Target, a nuclear transport factor 2 family protein from Pseudomonadota: MSSLRAFAFVALLALSSGLQPALAAQNDPKDVAAIREVVEAFRTSIIKKDKATFVTLFVSDNPAHVTWQLVDDDARVARLKTFVPEVRRVVRWPENNFLTMIDRITAVGSESIEEVFRDPVIDTDGEIASVNFNYSLLVNGKEEHWGREMWHLVRSDDGWKIISVIWSQRDPVPQ

Starting nanobody (VHH): QVQLQESGGGLVQPGGSLRLSCAASGTALSFKVMGWYRQAPGKERELVASILPNEPTNYAESVEGRFTISRDNVKNTLYLQMNSLKPEDTAMYYCRDLTTGSWGQGTQVTVSS

Co-folded model of the target and the binder:
């Protein structure tokens, strides 16, 4: 009779003794601020055509280590197919990586290029992160395309680094 | 304003080569779908070659293997290299910004012996 009550009493003590799980600090202001610096450096390196800074934002300078993938919406796919019939919503072209993207930007002479980020949302536990936002790509202040962009980051020995960028592309909406 | 100015047309013998240029202003070609069209006398304009921002290209069957579309993003210039020219390539050649539909003025190519 005494062993069953002692066993139940130990189980109650185990439950009361702190079965609340440890929580990673979600969106610690220090981590959010560091990730915002990566977002700003990404934005400004495009404006400044600064390849050296841009490449440092990624986990590696090997494009095989970084996901870099667009998705065209239905309307854009339909329009592009009239000119290039093999286009798909998701196509892996040989020139589709972050290095070739910044090279195309840095090769542009006098034209201004800017990616506008709208209300970036950062979510992090201090070890990994996501950044999600609506964007527009502007050339000479005119919208070329727009959509949603999503990043994943890791905290490396050298700070926060981007490992994945995916985005959707839509033609400009008539005003 | 987007402006497109073609050059490099002329008279050439069959089997010859020409390189057409299209200088652009008011846009950045590196982000555009661009194309070359041609219009022979009494015919409608036809798409000859096209290029996406990240370099995928497409060609009409009649020119594939002989014509090459390319761009120089530093000069903001689109090119059409035309090799092994034939009399049936005689036409007015136009560059076009396929995003906006803007046309250039055209450059005449005449292939005759």
């Amino acid at each position: 009779m005494s062993s069953l009550r002692a066993f139940a009493f130990v189980a109650l003590l185990a439950l009361s003794s702190g079965l609340q799980p440890a929580l990673a600090a979600q969106n610690d202001p220090k981590d959010v601020a560091a990730i915002r610096e990566v977002v700003e450096a990404f934005r400004t390196s495009i404006i400044k055509k600064d390849k050296a800074t841009f490449v440092t934002l990624f986990v590696s300078d090997n494009p095989a280590h970084v996901t870099w993938q667009l998705v065209d919406d239905d309307a854009r796919v339909a329009r592009l197919k009239t000119f290039v019939p093999e286009v798909r919503r998701v196509v892996r072209w040989p020139e589709n990586n972050f290095l070739t993207m910044i090279d195309r930007i840095t090769a542009v002479g006098s034209e201004s290029i800017e990616e506008v980020f709208r209300d970036p949302v950062i979510d992090t536990d201090g070890e990994i992160a996501s950044v999600n936002f609506n964007y527009s790509l502007l050339v000479n202040g005119k919208e070329e395309h727009w959509g949603r962009e999503m990043w994943h980051l890791v905290r490396s020995d050298d700070g926060w680094k981007i490992i994945s960028v995916i985005w959707s592309q839509r033609d400009p909406v008539p005003q | 304003q987007v402006q497109l100015q073609e050059s490099g047309g002329g008279l050439v013998q069959p089997g010859g080569s020409l390189r057409l240029s299209c200088a652009a202003s008011g846009t950045a070609l590196s982000f555009k779908v661009m194309g070359w069209y041609r219009q022979a006398p009494g015919k409608e304009r036809e798409l000859v070659a096209s290029i996406l921002p990240n370099e995928p290209t497409n060609y009409a069957e009649s020119v594939e293997g002989r014509f090459t579309i390319s761009r120089d993003n530093v000069k903001n210039t689109l090119y059409l290299q035309m090799n092994s020219l034939k009399p049936e390539d005689t036409a007015m050649y136009y560059c076009r910004d396929l995003t906006t539909g803007s046309w250039g003025q055209g450059t005449q190519v005449t292939v005759s012996s």

The nanobody meets a surface of helices, strands and loops. Its first hypervariable loop, CDR1, rests against target Ile105, Val108, Glu111, Ile113, Leu137, Val139 and Glu144, and reaches helical Leu80 and Phe83. CDR2 covers target Phe83 and the loop residues Val84, Pro85 and Trp93, while CDR3 and the framework also touch Phe83. Residues are numbered sequentially along each chain, not by an antibody scheme.

All structures and effects on binding are computed, and none is measured. Each mutant is compared with the parent sequence, meaning the best design up to that point.

## Mutant 1: position 33

The mutation is Val33 to Asp in CDR1, where the valine lies against target Leu80 and Phe83. The mutant is a better predicted binder and becomes the parent sequence. The pose shifts, and Asp33 forms salt bridges with target Arg76 and Arg79 while still touching Leu80. Pairing a carboxylate with these helical arginines probably outweighs the lost contact with Phe83.

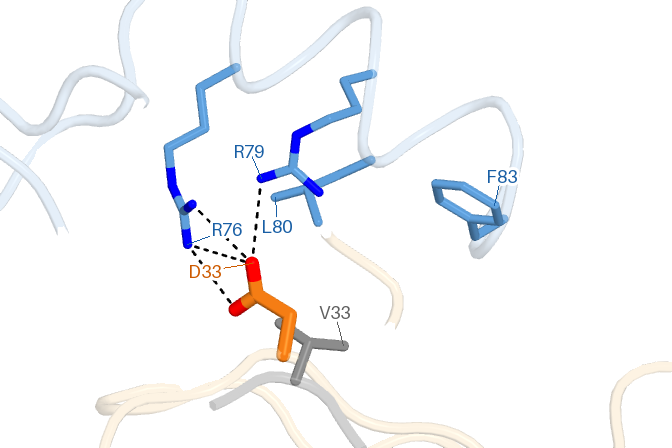
Binder Val33 to Asp beside target Arg76, Arg79, Leu80 and Phe83, with the old side chain gray, the new one orange and target residues blue. Only one of the repeated predictions is pictured each time, with dashes for its possible hydrogen bonds; the text goes by what most predictions agree on, which may be fewer bonds.

## Mutant 2: positions 29 and 98

Leu29 to Val in CDR1 accompanies Leu98 to Ser in CDR3. Leu29 grazes target Glu111, and Leu98 sits on target Phe83 while its backbone hydrogen-bonds to Arg79. This mutant scores below the parent sequence. Val29 has no lasting contact, whereas Ser98 keeps both of the leucine's partners. A small polar side chain may cover the aromatic ring less well, but either mutation could be responsible.

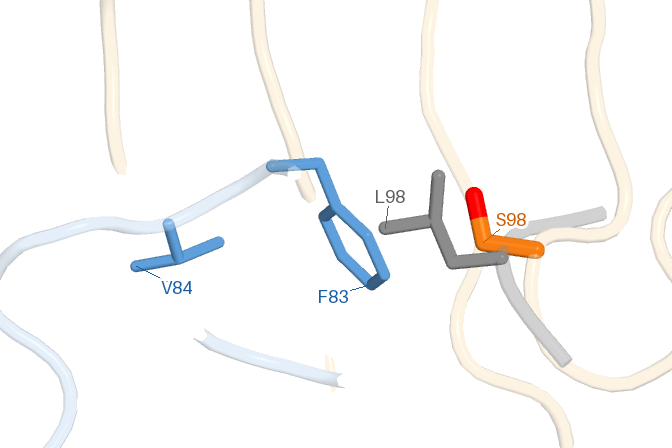
Binder Leu98 to Ser, with target Phe83 and Val84.

## Mutant 3: positions 32, 33 and 56

Lys32 to Asn and Asp33 to Val in CDR1 come with Pro56 to Leu in CDR2. Lys32 pairs with target Glu144, Asp33 pairs with Arg76 and Arg79, and Pro56 rests on Val91 and Trp93. The result is a poorer predicted binder. In a shifted pose, Asn32 only brushes target Glu144, Val33 returns to Phe83, and Leu56 meets Val84 and Glu86. Losing the CDR1 salt bridges is the likely cost, in line with the first mutant.

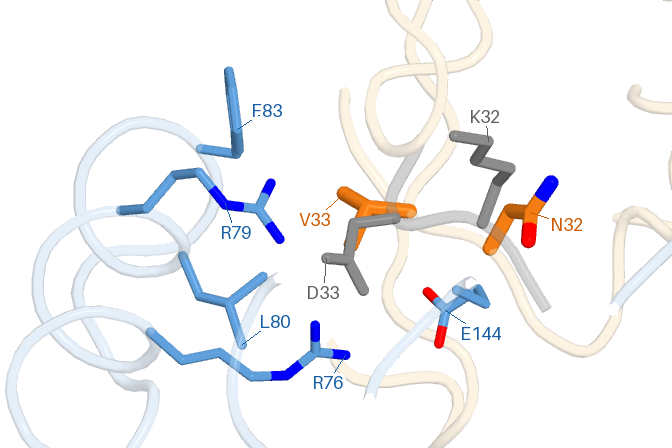
Binder Asp33 to Val and Lys32 to Asn, with target Arg76, Arg79, Leu80, Phe83 and Glu144.

## Mutant 4: positions 54 and 56

CDR2 receives Asn54 to Asp and Pro56 to Glu. Asn54 touches target Leu70 and Asn96 and hydrogen-bonds to Arg104, while Pro56 lies on Val91 and Trp93. The mutant scores about level with the parent sequence, which is retained. The pose moves, both acidic residues settle against target Trp93, and binder Leu52 trades Leu80 for Phe83 and Val84. Neither new charge finds a salt bridge, and the exchanged contacts appear to balance.

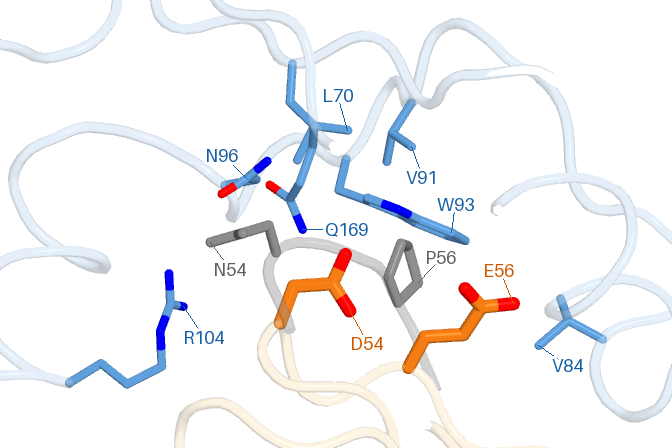
Binder Asn54 to Asp and Pro56 to Glu, with target residues including Leu70, Val91, Trp93, Asn96 and Arg104.

## Mutant 5: positions 53 and 54

The mutations are Pro53 to Ser and Asn54 to Ser in CDR2. The proline only skims target Arg104, to which the asparagine hydrogen-bonds while touching Leu70 and Asn96. This mutant scores above the parent sequence and replaces it. Ser53 makes a backbone hydrogen bond to target Arg104, and Ser54 lies on Trp93. Binder Gly26 gains a hydrogen bond to target Asn140, and binder Ser50 regains one to the Phe83 backbone. The serines may let the loop settle more comfortably, although their separate effects are unknown.

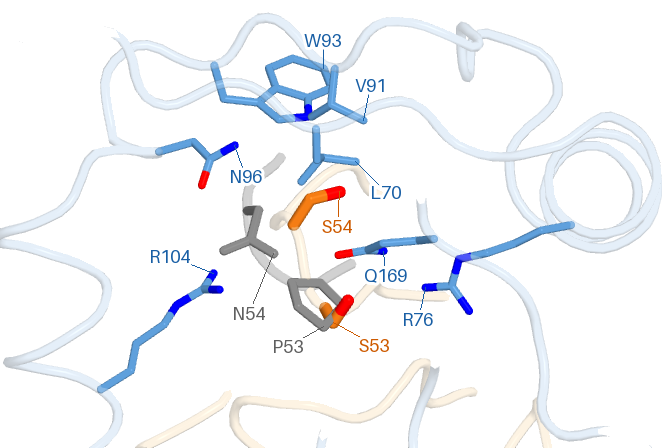
Binder Pro53 to Ser and Asn54 to Ser, with target residues including Leu70, Trp93, Asn96 and Arg104.

## Mutant 6: positions 32, 54 and 58

Lys32 to Arg in CDR1 is combined with Ser54 to Tyr and Asn58 to Val in CDR2. The original residues contact target Glu144, Trp93, and the Val84–Pro85 pair, respectively. The combination is a poorer predicted binder. Arg32 keeps the salt bridge but approaches the like-charged target Lys142, and Val58 loses Pro85. Tyr54 reaches target Leu70, Trp167 and Gln169 and hydrogen-bonds to His145. These added contacts apparently fail to offset the repulsion and the losses, which include the hydrogen bonds from binder Gly26 and Ser50.

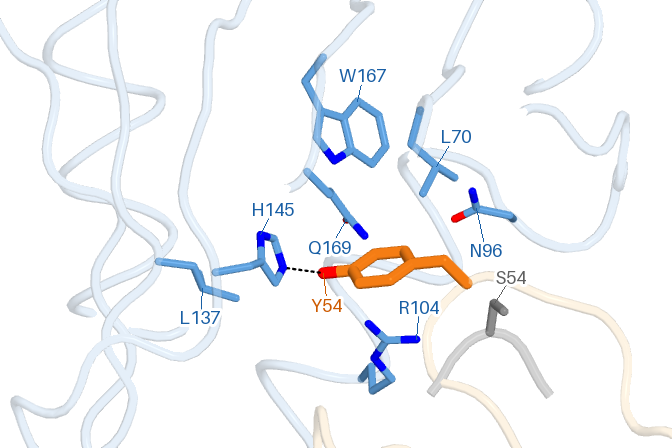
Binder Ser54 to Tyr, with target residues including Leu70, His145, Trp167 and Gln169.

## Mutant 7: position 57

Thr57 to Ile alters a CDR2 residue that has only glancing contact with target Val84. The mutant scores below the parent sequence. Ile57 finds no steady partner, and as the pose shifts, binder Gly26 loses target Asn140 and framework Leu47 moves from Phe83 to Val84. The effect seems indirect, since the contacts at position 57 do not explain it.

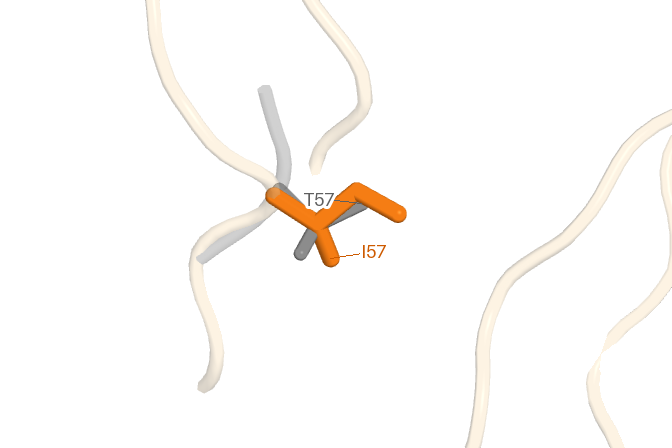
Binder Thr57 to Ile, with the old binder laid onto the new pose and no target residue close enough to be drawn.

## Mutant 8: positions 31, 32 and 98

Phe31 to Pro and Lys32 to Thr in CDR1 join Leu98 to Ser in CDR3. Phe31 nestles against target Ile105, Ile113 and Leu137, Lys32 pairs with Glu144, and Leu98 contacts Phe83 and Arg79. This is a far poorer predicted binder, for which no reliable binding arrangement emerges. Removing an aromatic anchor and a salt bridge together plausibly unseats CDR1, and proline also constrains the backbone. No single mutation can be assigned the loss.

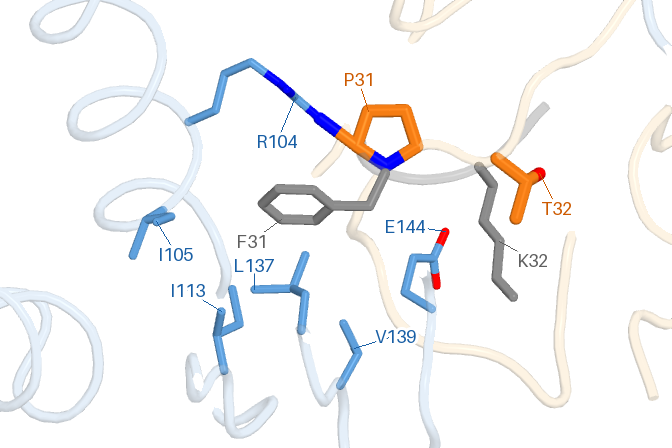
Binder Phe31 to Pro and Lys32 to Thr, with target residues including Ile105, Ile113, Leu137 and Glu144.

## Mutant 9: position 58

Asn58 to Phe changes the CDR2 residue lying against target Val84 and Pro85. It yields a poorer predicted binder. Phe58 keeps Val84 but exchanges Pro85 for Glu86, and binder Gly26 and Ser50 lose their hydrogen bonds to target Asn140 and Phe83. The ring may fit this stretch of loop less well than the compact, polar asparagine.

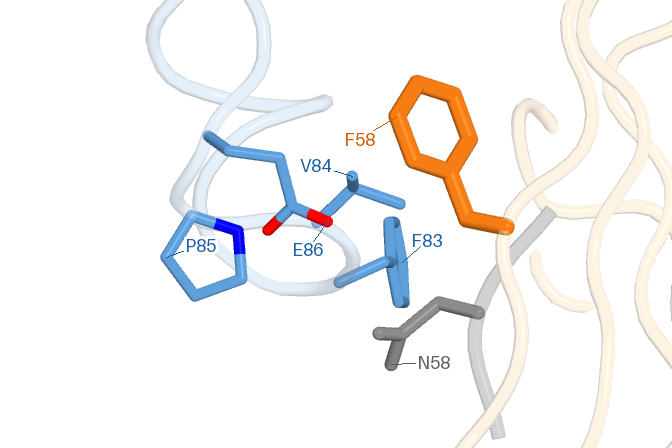
Binder Asn58 to Phe, with target Phe83, Val84, Pro85 and Glu86.

## Mutant 10: positions 56 and 57

Pro56 to Glu is paired with Thr57 to Ile in CDR2. The proline rests on target Trp93, and the threonine grazes Val84. Predicted binding is essentially unchanged, so the parent sequence stays. Both new side chains touch target Trp93. Binder Ser53 gains a hydrogen bond to target Arg76, perhaps compensating for those lost by binder Gly26 and Ser50. The effect of Ile57 thus seems to depend on its neighbors.

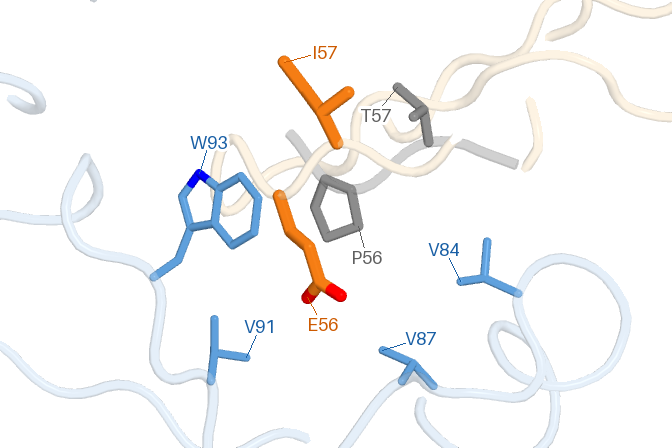
Binder Pro56 to Glu and Thr57 to Ile, with target Val84, Val87, Val91 and Trp93.

## Mutant 11: positions 33, 50 and 55

Asp33 to Ala in CDR1 comes with Ser50 to Lys and Glu55 to Asp in CDR2. Asp33 pairs with target Arg76 and Arg79, Ser50 hydrogen-bonds to the Phe83 backbone, and Glu55 has no persistent contact. The mutant scores far below the parent sequence, and its position on the target cannot be modelled with confidence. Alanine cannot form the salt bridges, and a long lysine may crowd target Phe83. Either or both could account for the drop.

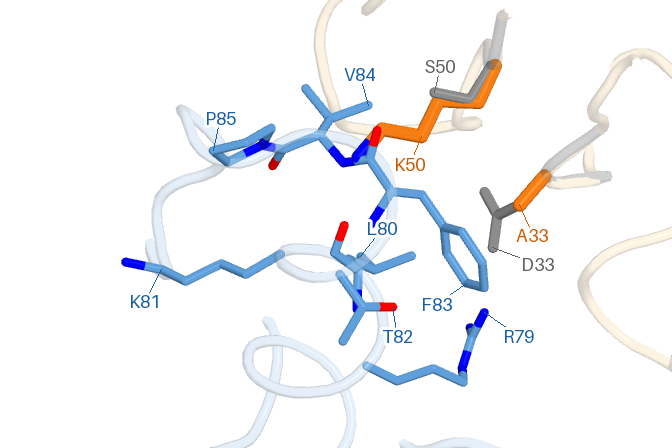
Binder Ser50 to Lys and Asp33 to Ala, laid onto the parent sequence's pose beside target residues including Arg79, Leu80, Phe83 and Val84.

## Mutant 12: positions 30, 55 and 57

Ser30 to Ala in CDR1 accompanies Glu55 to Gly and Thr57 to Ile in CDR2. Ser30 lies against target Arg104, Glu55 has no stable partner, and Thr57 skims Val84. The mutant is a better predicted binder, and all three mutations pass into the parent sequence. Ala30 and Ile57 keep the same partners, Gly55 brushes target Trp93, and binder Pro56 moves from Trp93 to Val91. These small changes do not clearly explain the gain. Glycine may ease the turn of CDR2 and help accommodate Ile57, which was unfavorable alone.

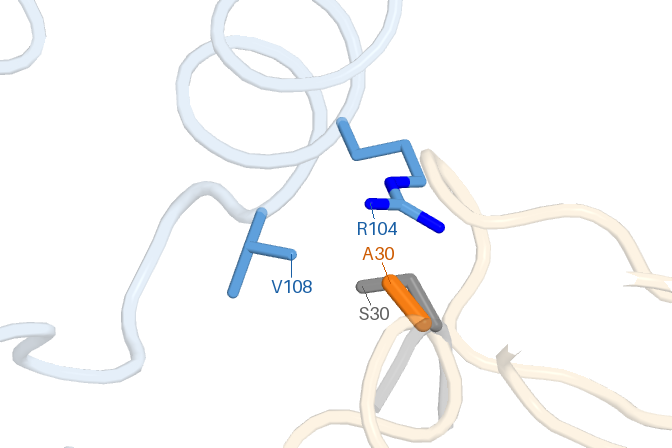
Binder Ser30 to Ala, with target Arg104 and Val108.

## Mutant 13: positions 27, 50 and 58

Thr27 to Glu in CDR1 joins Ser50 to Glu and Asn58 to Ser in CDR2. Thr27 lightly touches target Glu111, Val139, Asn140 and Glu144. Ser50 sits on target Phe83 and bonds to its backbone, and Asn58 covers Val84 and Pro85. The resulting mutant is a far poorer predicted binder. Glu27 gains a salt bridge with target Lys142, but Glu50 trades Phe83 for Val84, and Ser58 loses steady contact. As in mutant 11, a long charged residue at position 50 may be hard to accommodate, though it is not tested alone.

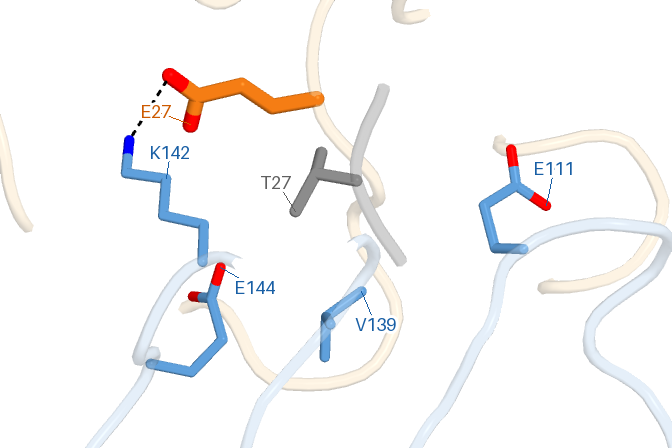
Binder Thr27 to Glu, with target Glu111, Val139, Lys142 and Glu144.

## Mutant 14: position 56

Pro56 to Glu is now made alone, replacing a CDR2 residue that rests on target Val91. The mutant scores below the parent sequence. Glu56 lies against target Trp93, binder Ser50 loses its hold on Phe83, and binder Asp33 comes near the like-charged target Asp171. Because mutants 4 and 10 carry this glutamate with no net penalty, proline's advantage probably depends on the surrounding loop sequence.

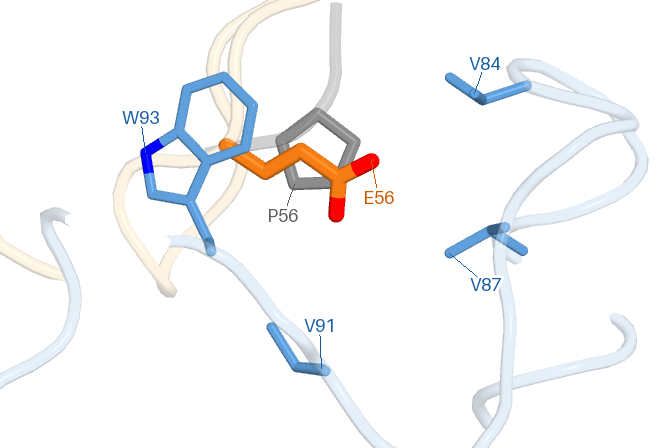
Binder Pro56 to Glu, with target Val84, Val87, Val91 and Trp93.

## Mutant 15: positions 56 and 99

Pro56 to Glu in CDR2 is combined with Thr99 to Asp in CDR3. The proline contacts target Val91, and the threonine lies against Arg79. This mutant is a poorer predicted binder than the parent sequence. Glu56 only grazes target Val87 and Val91. Asp99 forms a salt bridge with Arg79 but also approaches target Glu144 and Asp171, so repulsion may offset the attraction. Glu56 alone is already unfavorable here, leaving the effect of Asp99 uncertain.

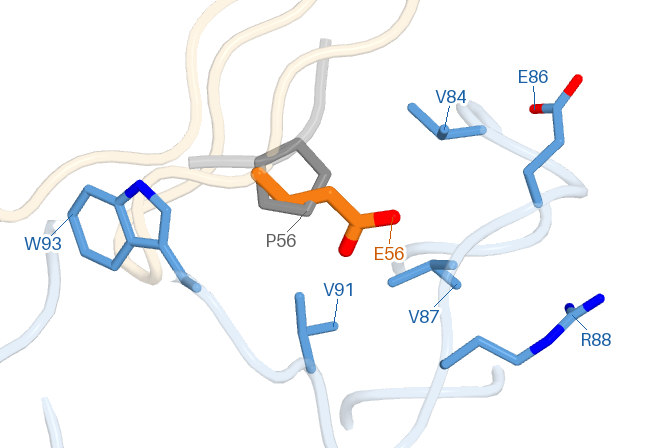
Binder Pro56 to Glu, with target residues including Val84, Val87, Val91 and Trp93.

## The resulting interface

The best design is mutant 12, a far better predicted binder than the starting nanobody, with a confidently modelled interface. It carries Ser30 to Ala, Val33 to Asp, Pro53 to Ser, Asn54 to Ser, Glu55 to Gly and Thr57 to Ile.

Final sequence: QVQLQESGGGLVQPGGSLRLSCAASGTALAFKDMGWYRQAPGKERELVASILSSGPINYAESVEGRFTISRDNVKNTLYLQMNSLKPEDTAMYYCRDLTTGSWGQGTQVTVSS

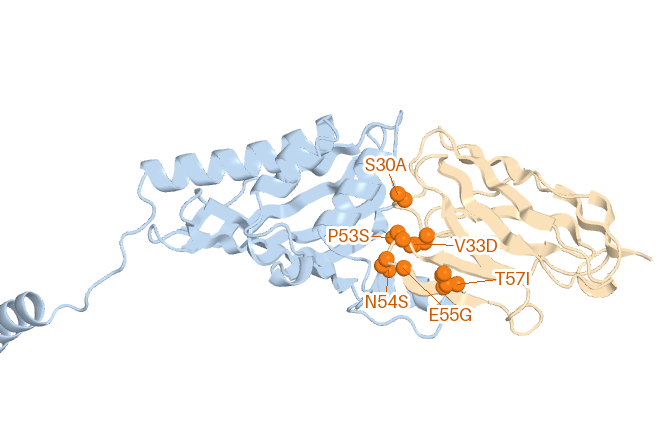
The whole final complex, with the target pale blue, the binder pale orange and side chains that differ from the start shown as orange spheres.

The predictions favor a CDR1 that combines hydrophobic anchoring with matched charges. Binder Phe31 supplies an aromatic ring for target Ile105, Ile113 and Leu137, Lys32 a positive charge for Glu144, and Asp33 a carboxylate for Arg76 and Arg79. Asp33 is the only improvement isolated by a single mutation. Around target Phe83, the favored arrangement is a small hydrogen-bonding Ser50 with hydrophobic Leu47 and Leu98. Along the following target loop, binder Leu52, Pro56 and Asn58 cover Val84, Pro85, Val87 and Val91, with small residues at binder positions 53 to 55.

The predictions disfavor phenylalanine at binder position 58 and, in the final loop sequence, glutamate at 56. With less certainty, since the mutations come in groups, they also disfavor removing the CDR1 anchor or salt bridges, long charged residues at 50, serine at 98, and new charges close to like charges on the target. An added salt bridge or a larger contact surface does not by itself improve predicted binding when existing contacts are lost with it.